# Substitutions in a minibinder against a MarR-type protein

The target was an HTH marR-type domain-containing protein from Pseudomonadota.

Target sequence: MTTQSSITTCNCFAIRQAARFVSQLYERHYARAGITAAQFSLLVAIAEAGKAGMAEIAEAMVMDRTTLVRALKPLERDGYVVSEPEGKGSRKLLLTLSASGQQKLSEGVECWKAAQAEYVELVGAERADTLRDMLLAIPTGKAA

Starting binder: DKEVRKEVKKRRKVLRKQFDQWKKNGGGPSEDDMEFLDMMLIMAGQLNLQLYLAREERKRRNQ

In silico complex, binder last:
């Protein structure tokens, strides 16, 4: 039975519904650049780390090397991410963004800014800040 | 910039704990786990984005 005025009391439902809605909002913006949020995240990690190896990038992405290698394959295939030896004869490869990868990163930042603006317009700046702070506190295990 | 790096380090620890728990529960790069992996990429990505934007703003002010 659905109550007319009641708000669902299940906290998991509320958080999961909001997360899916907001995720789709951001993905719509990234789609203008022809990338997903996950792909944008990888471009950012490589650009922020600079000329860095797979291990450094995996640490920045909070994941293992095998998972990262698989996630990078589409970006390497499309020419956004390139690898080169650290030095002559080195087996260690350093990852960088190609010129097109750098352009795609710039487009992604603009998409992210637009998504941020749409979200703030939807919920209001004060509510957006308050909600974000409350949500970020949950996994820290600190009680009020 | 210093404050951003400190906050990112703190948030990475939270994400690391969540990733390690997922691995302990038998998680891995499978088709059934792709939604979790995308979420991890996006969350870690936001932390890296804050570092990147802080660096880019510093460069712009120093021109």
């Amino acid at each position: 039975m659905t109550t007319q005025s009641s708000i669902t009391t299940c906290n998991c439902f509320a958080i999961r519904q909001a997360a899916r809605f907001v995720s789709q909002l951001y993905e719509r913006h990234y789609a203008r650049a022809g990338i997903t949020a996950a792909q944008f995240s990888l471009l950012v990690a490589i650009a922020e780390a600079g000329k860095a190896g797979m291990a450094e990038i995996a640490e920045a992405m909070v994941m293992d090397r095998t998972t990262l290698v698989r996630a990078l394959k589409p970006l390497e295939r499309d020419g956004y991410v390139v690898s080169e030896p650290e030095g002559k004869g080195s087996r260690k490869l350093l990852l960088t963004l190609s010129a097109s990868g750098q352009q795609k990163l710039s487009e992604g930042v603009e998409c992210w800014k637009a998504a941020q603006a749409e979200y703030v317009e939807l919920v209001g700046a004060e509510r957006a800040d308050t909600l974000r702070d409350m949500l970020l506190a949950i996994p820290t295990g600190k009680a009020a | 910039d210093k404050e951003v790096r400190k906050e990112v380090k703190k948030r990475r620890k939270v994400l690391r704990k969540q990733f390690d728990q997922w691995k302990k529960n038998g998680g891995g790069p499978s088709e059934d786990d792709m939604e979790f992996l995308d979420m991890m990429l996006i969350m870690a990505g936001q932390l890296n984005l804050q570092l990147y934007l802080a660096r880019e703003e510093r460069k712009r002010r120093n021109q």

All structures and binding outcomes here were estimated by computation, and none was measured.

## Arg16Lys, Phe19Pro and Lys23Glu

In the binder's first helix, Arg16 and Lys23 formed salt bridges with target Glu59 and Asp64, respectively, while Phe19 grazed the target's Val62–Asp64 loop. This variant's predicted grip loosened relative to the starting design, which remained the reference.

Lys16 kept its bridge, but Pro19 and Glu23 made no lasting contact. Proline may have disturbed the helix, and Asp64 probably repelled the glutamate.

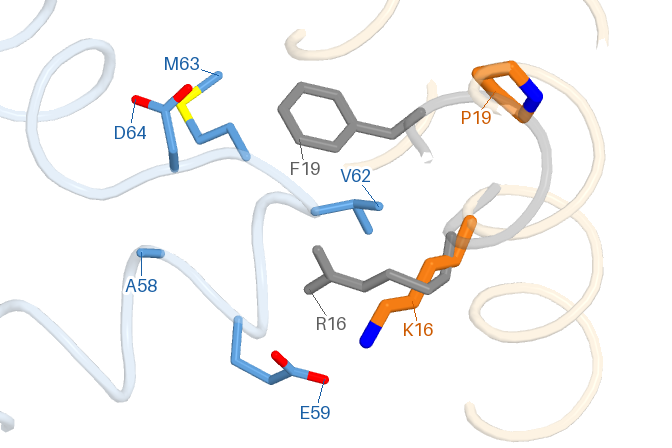
Arg16Lys and Phe19Pro near target Glu59, Val62 and Asp64, with old side chains gray, new ones orange and target residues blue. Here and below, any dashes link polar atoms that lie close in one sampled model; only those that persist from model to model count as bonds in the text.

## Arg16His and Leu49Phe

Binder Arg16 touched target Glu59 and Val62, while Leu49, in the second helix, rested against target Phe40, Val44 and Trp112. With these substitutions, the modelled complex was weaker.

His16 lost the salt bridge. Phe49 additionally reached target Val109, but hydrogen bonds from binder Leu41 to target Ser41 and binder Gln46 to target Trp112 disappeared. The larger ring may have shifted the helix.

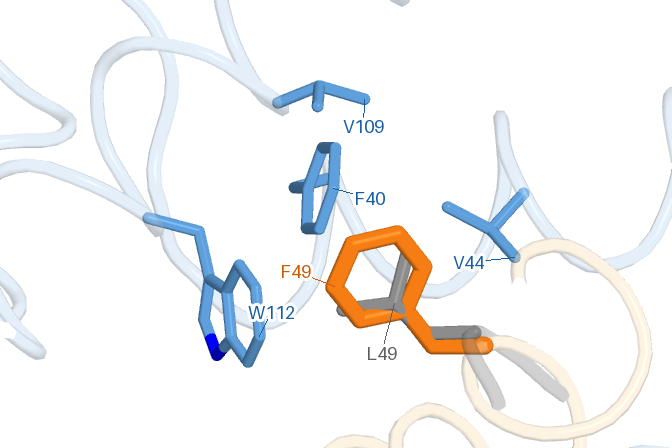
Leu49Phe among target Phe40, Val44, Val109 and Trp112.

## Arg16Ile, Leu41Ile and Leu53Met

Besides Arg16, this variant changed binder Leu41, nestled among target Ala38, Leu42, Met61 and Met63, and binder Leu53, beside target Trp112. Predicted binding was about as strong as in the reference, which was retained.

Ile41 kept most of the hydrophobic contacts, Met53 moved to target Val109, and binder Phe19 settled against target Val62. The salt bridges from binder positions 16 and 23 vanished, so they were apparently dispensable here, or offset by the new packing.

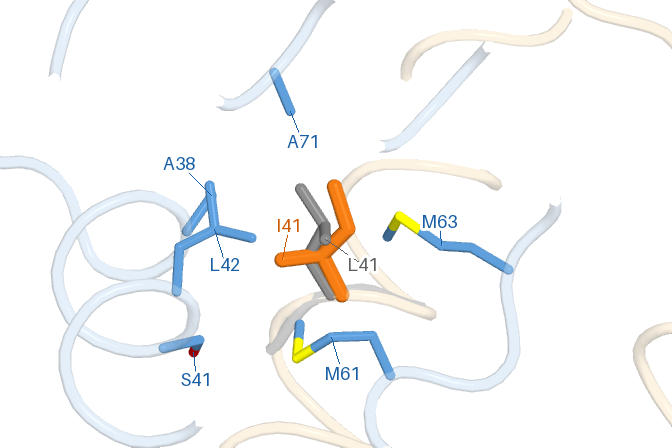
Leu41Ile near target Ala38, Leu42, Met61 and Met63.

## Leu41Pro, Gln46Phe and Leu53Ala

Along the binder's second helix, Leu41 sat in the hydrophobic patch around target Met61, Gln46 hydrogen-bonded to target Trp112, and Leu53 leaned on that same tryptophan. The computed grip loosened drastically.

The binder could not be placed reliably, leaving no new contacts to interpret. A mid-helix proline is an obvious suspect, although the other substitutions could also have cost support at Trp112.

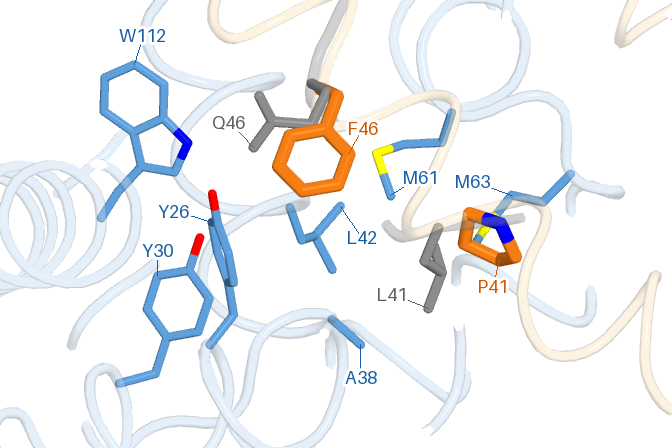
Leu41Pro and Gln46Phe with target Ala38, Leu42, Met61 and Trp112.

## Arg11Met, Phe19Ile and Ile42Tyr

Binder Arg11 hydrogen-bonded to the backbone of target Leu136, Phe19 skimmed the target's Val62 loop, and Ile42 covered target Ala37 and Ala38. With these substitutions, the predicted complex was weaker.

Met11 only brushed Leu136, Ile19 met Val62, and Tyr42 kept Ala37 but lost Ala38. Salt bridges from binder Lys23 and Glu35 also disappeared. Tyrosine may have been too bulky for the alanine surface, though its effect was not isolated.

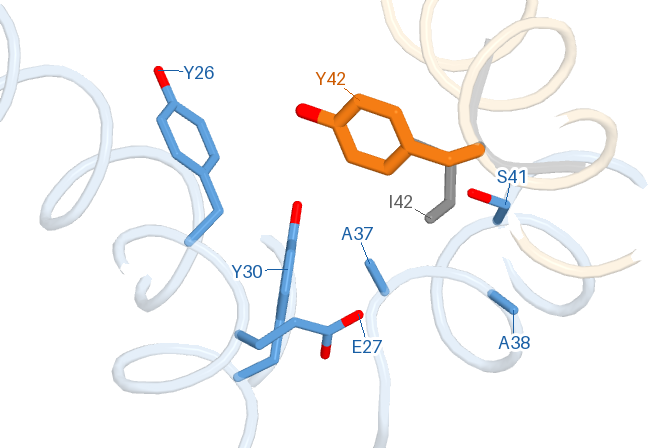
Ile42Tyr beside target Ala37 and Ala38.

## Gly45His and Gln46Asp

Binder Gly45 lay close to target Ser41, Val44 and Met61, and its neighbour Gln46 bonded to target Trp112. In this variant, modelled binding was far weaker than in the reference.

No trustworthy binding arrangement emerged. Glycine probably allowed a close approach that histidine obstructed, while the shorter, charged aspartate may have been a poor partner for Trp112.

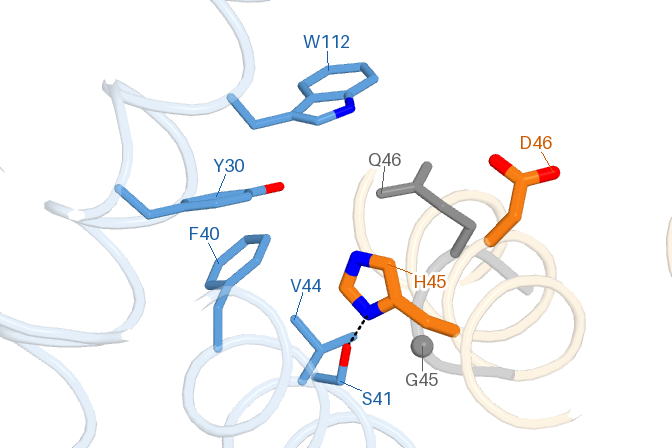
Gly45His and Gln46Asp near target Ser41, Val44 and Trp112.

## Pro29Asp, Met40Gln and Leu41Ile

Pro29, in the binder's loop, had no regular partner. Binder Met40 touched target Val62, and Leu41 occupied the patch around target Met61. The predicted grip tightened, and this variant became the reference.

Gln40 hydrogen-bonded to the Val62 backbone, Ile41 kept leucine's hydrophobic partners, and Asp29 made no persistent contact. Binder Arg16 and Glu35 lost their salt bridges. Since Leu41Ile had already appeared in a neutral variant, glutamine's bond to the loop backbone was a plausible, though unisolated, source of the gain.

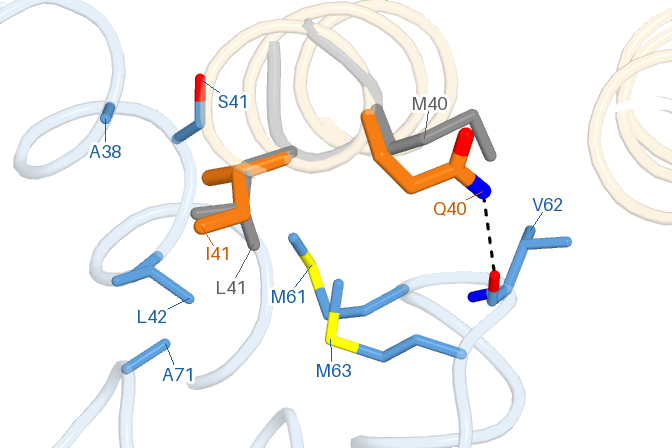
Leu41Ile and Met40Gln against target Leu42, Met61, Val62 and Met63.

## Ile42Leu and Leu49Ile

Binder Ile42 covered target Ala37 and Ala38, and Leu49 sat against target Phe40, Val44 and Trp112. When these substitutions were introduced, the computed complex was much weaker.

Both new residues kept the same partners, so the contacts did not explain the drop. Leucine and isoleucine branch at different carbons, and one or both sites may have been sensitive to that difference in shape.

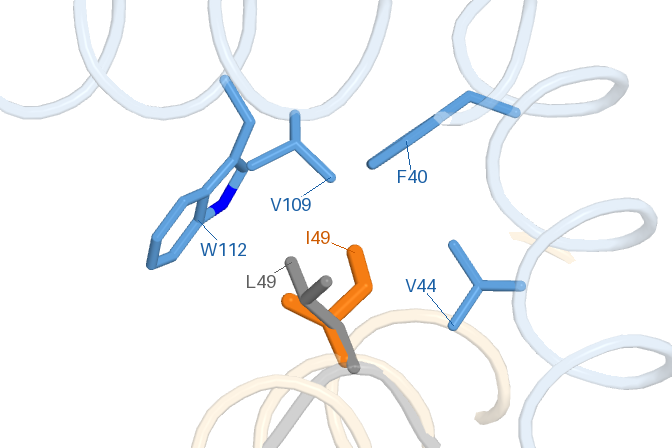
Leu49Ile among target Phe40, Val44 and Trp112.

## Arg16Ala, Asp38Met and Gln46Asp

Binder Arg16 now rested on target Val62, Asp38 grazed target Ala38, and Gln46 both touched and hydrogen-bonded to target Trp112. Predicted binding was weaker than in the reference.

Ala16 scarcely reached Val62, and neither Met38 nor Asp46 held a partner. Shortening the side chains at 16 and 46 probably removed useful contact from both helices.

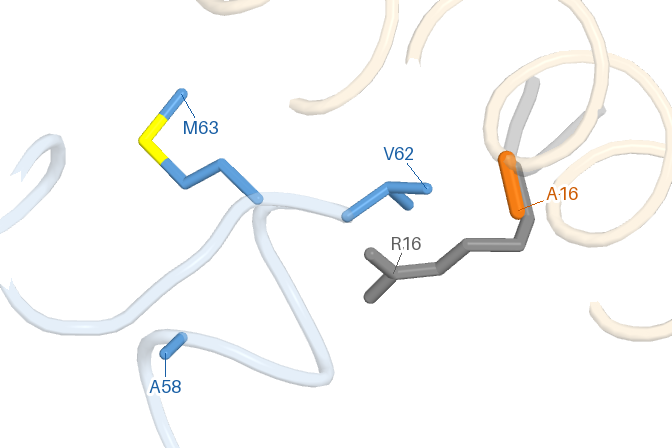
Arg16Ala beside target Val62 and Met63.

## Arg16Glu and Tyr52Gly

Binder Arg16 touched target Val62, while Tyr52 lay across target Ala47 and Leu105 and made a backbone hydrogen bond to target Glu48. The modelled grip loosened.

Glu16 still reached Val62, but Gly52 kept only the backbone bond. Losing the aromatic ring probably mattered, as might glycine's flexibility in a helix or the added negative charge near target Glu59.

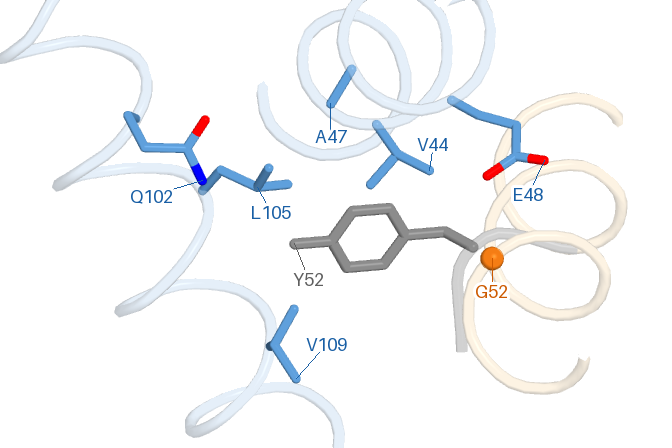
Tyr52Gly near target Ala47, Glu48 and Leu105.

## Leu15Tyr, Arg16Phe and Leu49Phe

Binder Leu15 and Arg16 both touched target Val62, and Leu49 occupied the site beside target Trp112. With these substitutions, the predicted complex was far weaker.

Tyr15 and Phe16 stayed on Val62, but binder Val14 lost target Pro139. As in the earlier Leu49Phe variant, the ring reached target Val109 while binder Gln46 lost its bond to Trp112. That repetition suggested crowding by Phe49, possibly compounded by the other new rings.

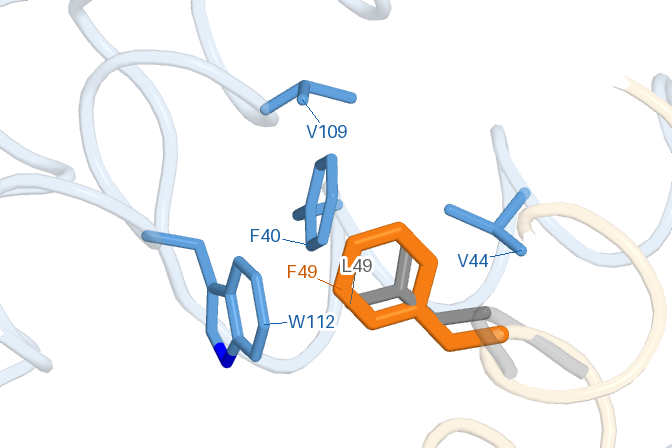
Leu49Phe with target Phe40, Val44, Val109 and Trp112.

## Phe19Tyr, Ala44Leu and Asn48Ala

Binder Phe19 touched target Met63, and Ala44 touched target Met61. Binder Asn48 contacted target Ala45 and hydrogen-bonded to the backbone of target Ala60. Computed binding was stronger than in the reference, so this variant replaced it.

Tyr19 lay against target Val62 and Met63 and hydrogen-bonded to both the backbone and side chain of target Asp64. Leu44 spanned Met61 and Val62, Ala48 met target Glu48, and binder Arg16 regained its salt bridge. Tyrosine's hydroxyl and leucine's reach probably secured the target loop, outweighing the lost asparagine bond.

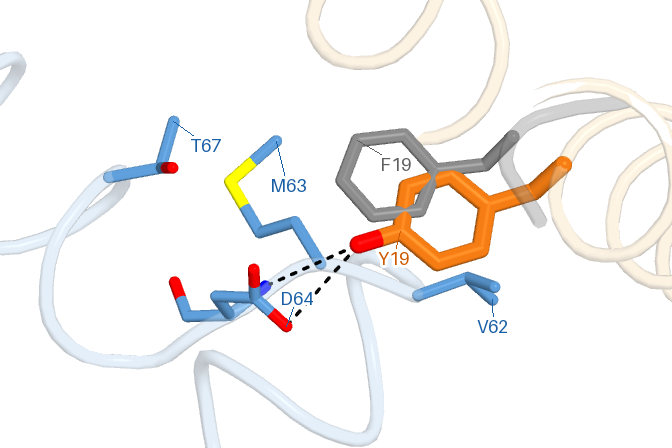
Phe19Tyr against target Val62, Met63 and Asp64.

## Tyr19Leu, Gln40Met and Leu44Ala

Binder Tyr19 bonded to target Asp64, Gln40 bonded to the backbone of target Val62, and Leu44 covered target Met61 and Val62. This variant's predicted grip loosened.

Leu19 and Met40 touched only Val62, and Ala44 only Met61. None of these side chains could replace the hydrogen bonds, suggesting that hydrophobic contact alone served this loop less well.

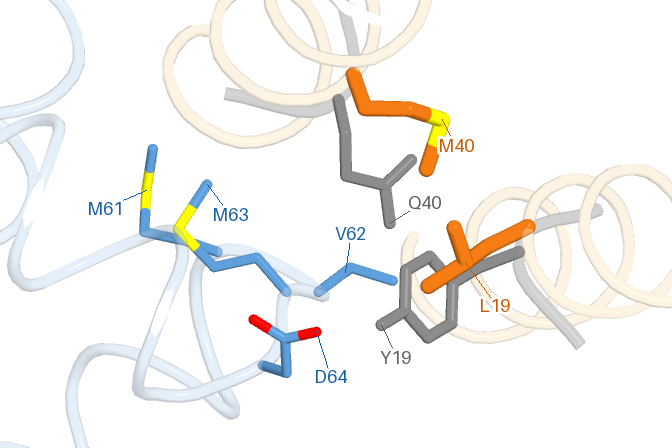
Tyr19Leu and Gln40Met along the target stretch from Met61 to Asp64.

## Tyr19Leu and Gln50Leu

Binder Tyr19 engaged target Val62, Met63 and Asp64, whereas Gln50 only skimmed target Trp112. When the pair was introduced, the modelled complex was weaker.

Leu19 kept only Val62, Leu50 found no stable partner, and binder Lys23 lost its bridge to Asp64. Because position 50 had contributed so little contact, losing tyrosine was the likelier cause.

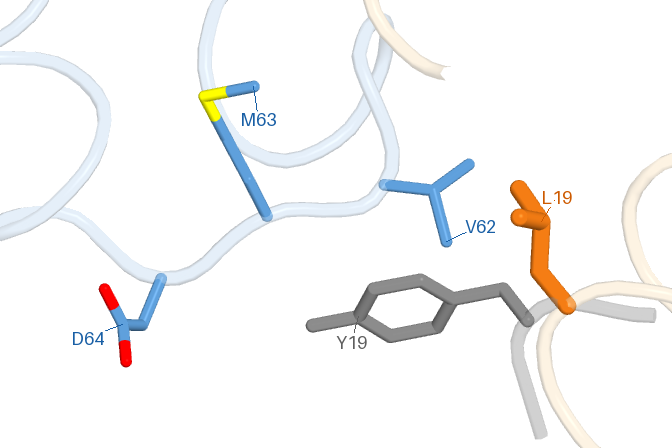
Tyr19Leu beside target Val62, Met63 and Asp64.

## Gln40Met, Leu44Ala and Ala48Ile

Binder Gln40 and Leu44 held the target's Met61–Met63 stretch, and Ala48 touched target Glu48. Predicted binding was weaker than in the reference.

Ile48 spread across target Val44, Ala45, Glu48, Ala60 and Met61. However, Met40 lost the backbone bond, and Ala44 and binder Tyr19 both lost Val62. The broader contact at 48 apparently failed to compensate, or itself caused crowding.

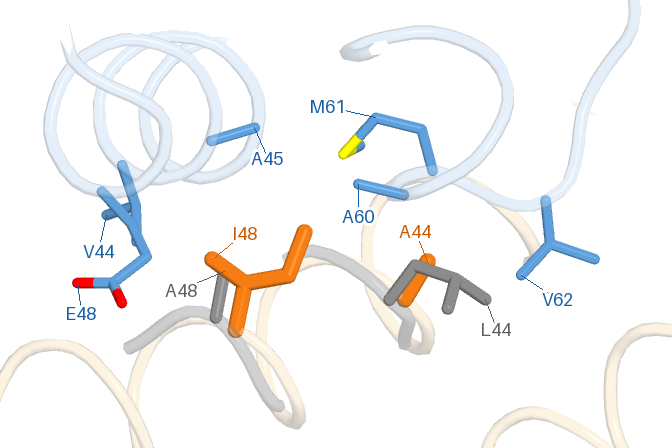
Ala48Ile and Leu44Ala near target Val44, Glu48, Met61 and Val62.

## Asp32Glu and Asp38Asn

Early in the binder's second helix, Asp32 had no consistent partner and Asp38 grazed target Ala38. The computed grip tightened, making this variant the reference.

The contacts were essentially unchanged and offered no explanation. Glutamate suits helices better than aspartate, and asparagine removed a charge at the interface edge, so either might have helped indirectly.

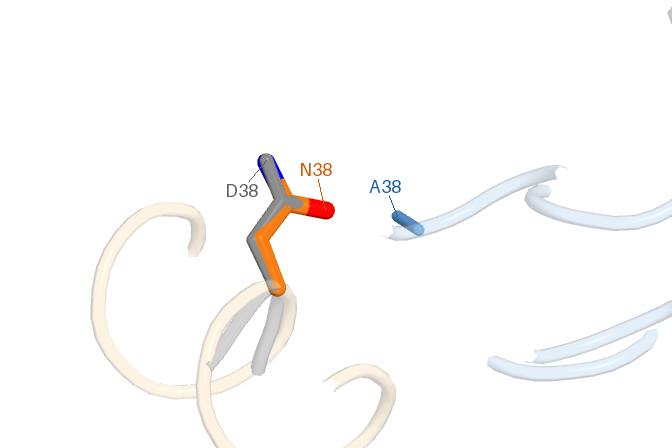
Asp38Asn next to target Ala38.

## Arg11Gln, Met39Glu and Gln50Met

Binder Arg11 touched target Leu136 and bonded to its backbone, while Met39 and Gln50 brushed target Ser23 and Trp112, respectively. With these substitutions, the predicted complex was essentially no different, and the reference stayed.

Gln11 lost the hydrogen bond, Glu39 had no regular partner, and Met50 settled against Trp112. Either these contacts mattered little or the changes cancelled out.

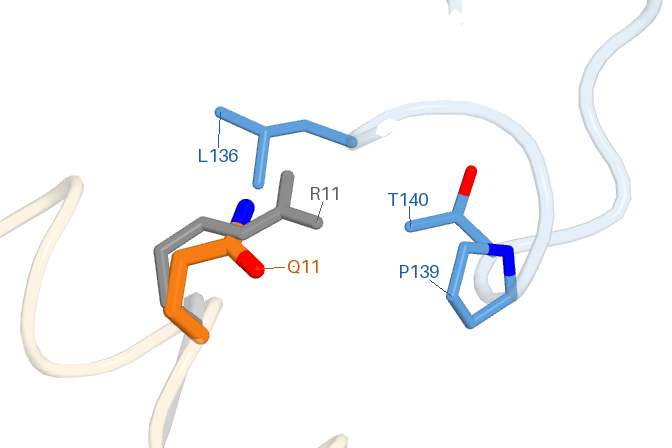
Arg11Gln near target Leu136, Pro139 and Thr140.

## Lys2Glu, Arg11Gln and Met34Gln

Binder Lys2 and Met34 made no lasting target contact, and Arg11 bonded to the backbone of target Leu136. Modelled binding was stronger than in the reference, so these substitutions were kept.

Glu2 and Gln34 also lacked partners, and Gln11 only grazed Leu136, leaving the gain unexplained by contacts. Together with the previous variant, this suggested that the arginine's bond was expendable.

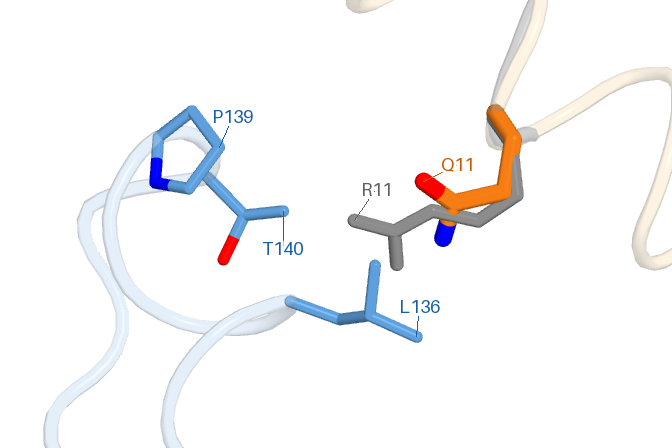
Arg11Gln with target Leu136, Pro139 and Thr140.

## The best design and what the predictions favored

That last variant was the best overall, with a confidently modelled interface and predicted binding far stronger than at the start. It carried Lys2Glu, Arg11Gln, Phe19Tyr, Pro29Asp, Asp32Glu, Met34Gln, Asp38Asn, Met40Gln, Leu41Ile, Ala44Leu and Asn48Ala.

Final binder: DEEVRKEVKKQRKVLRKQYDQWKKNGGGDSEEDQEFLNMQIIMLGQLALQLYLAREERKRRNQ

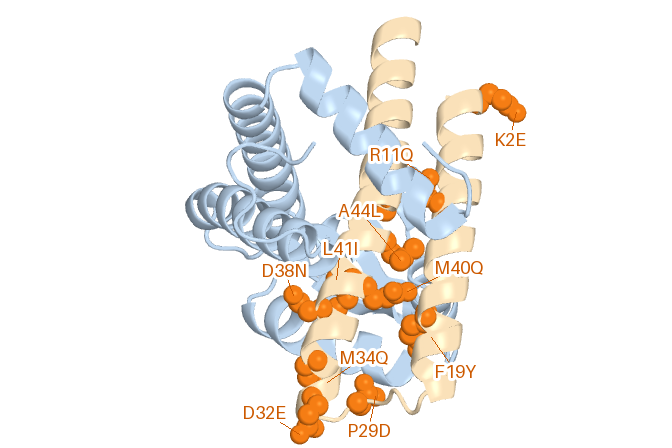
The whole final complex, with the target pale blue, the binder pale orange and side chains that differ from the start as orange spheres.

Substitutions always came in groups, so individual preferences remained inferences. Around the target's Met61–Asp64 stretch, the predictions favored hydrogen bonding combined with hydrophobic cover: binder Tyr19 for Asp64, Gln40 for the Val62 backbone, and Ile41 and Leu44 for the nonpolar side chains. Binder Arg16 and Lys23 complemented target Glu59 and Asp64, although those bridges came and went. In the final model, binder Asp29 also paired with target Arg70.

Along the target's helices, the predictions favored a close fit from the binder's second helix: Ile42 over the alanines, tiny Gly45, Gln46 bonded to Trp112, Leu49 in the adjoining hydrophobic site, and aromatic Tyr52 across Ala47 and Leu105.

The things to avoid, by these predictions, were prolines within the binder's helices, bulk at 42 or 45, phenylalanine or isoleucine at 49, aspartate at 46, and side chains at 19 and 40 that cannot hydrogen-bond to the target loop.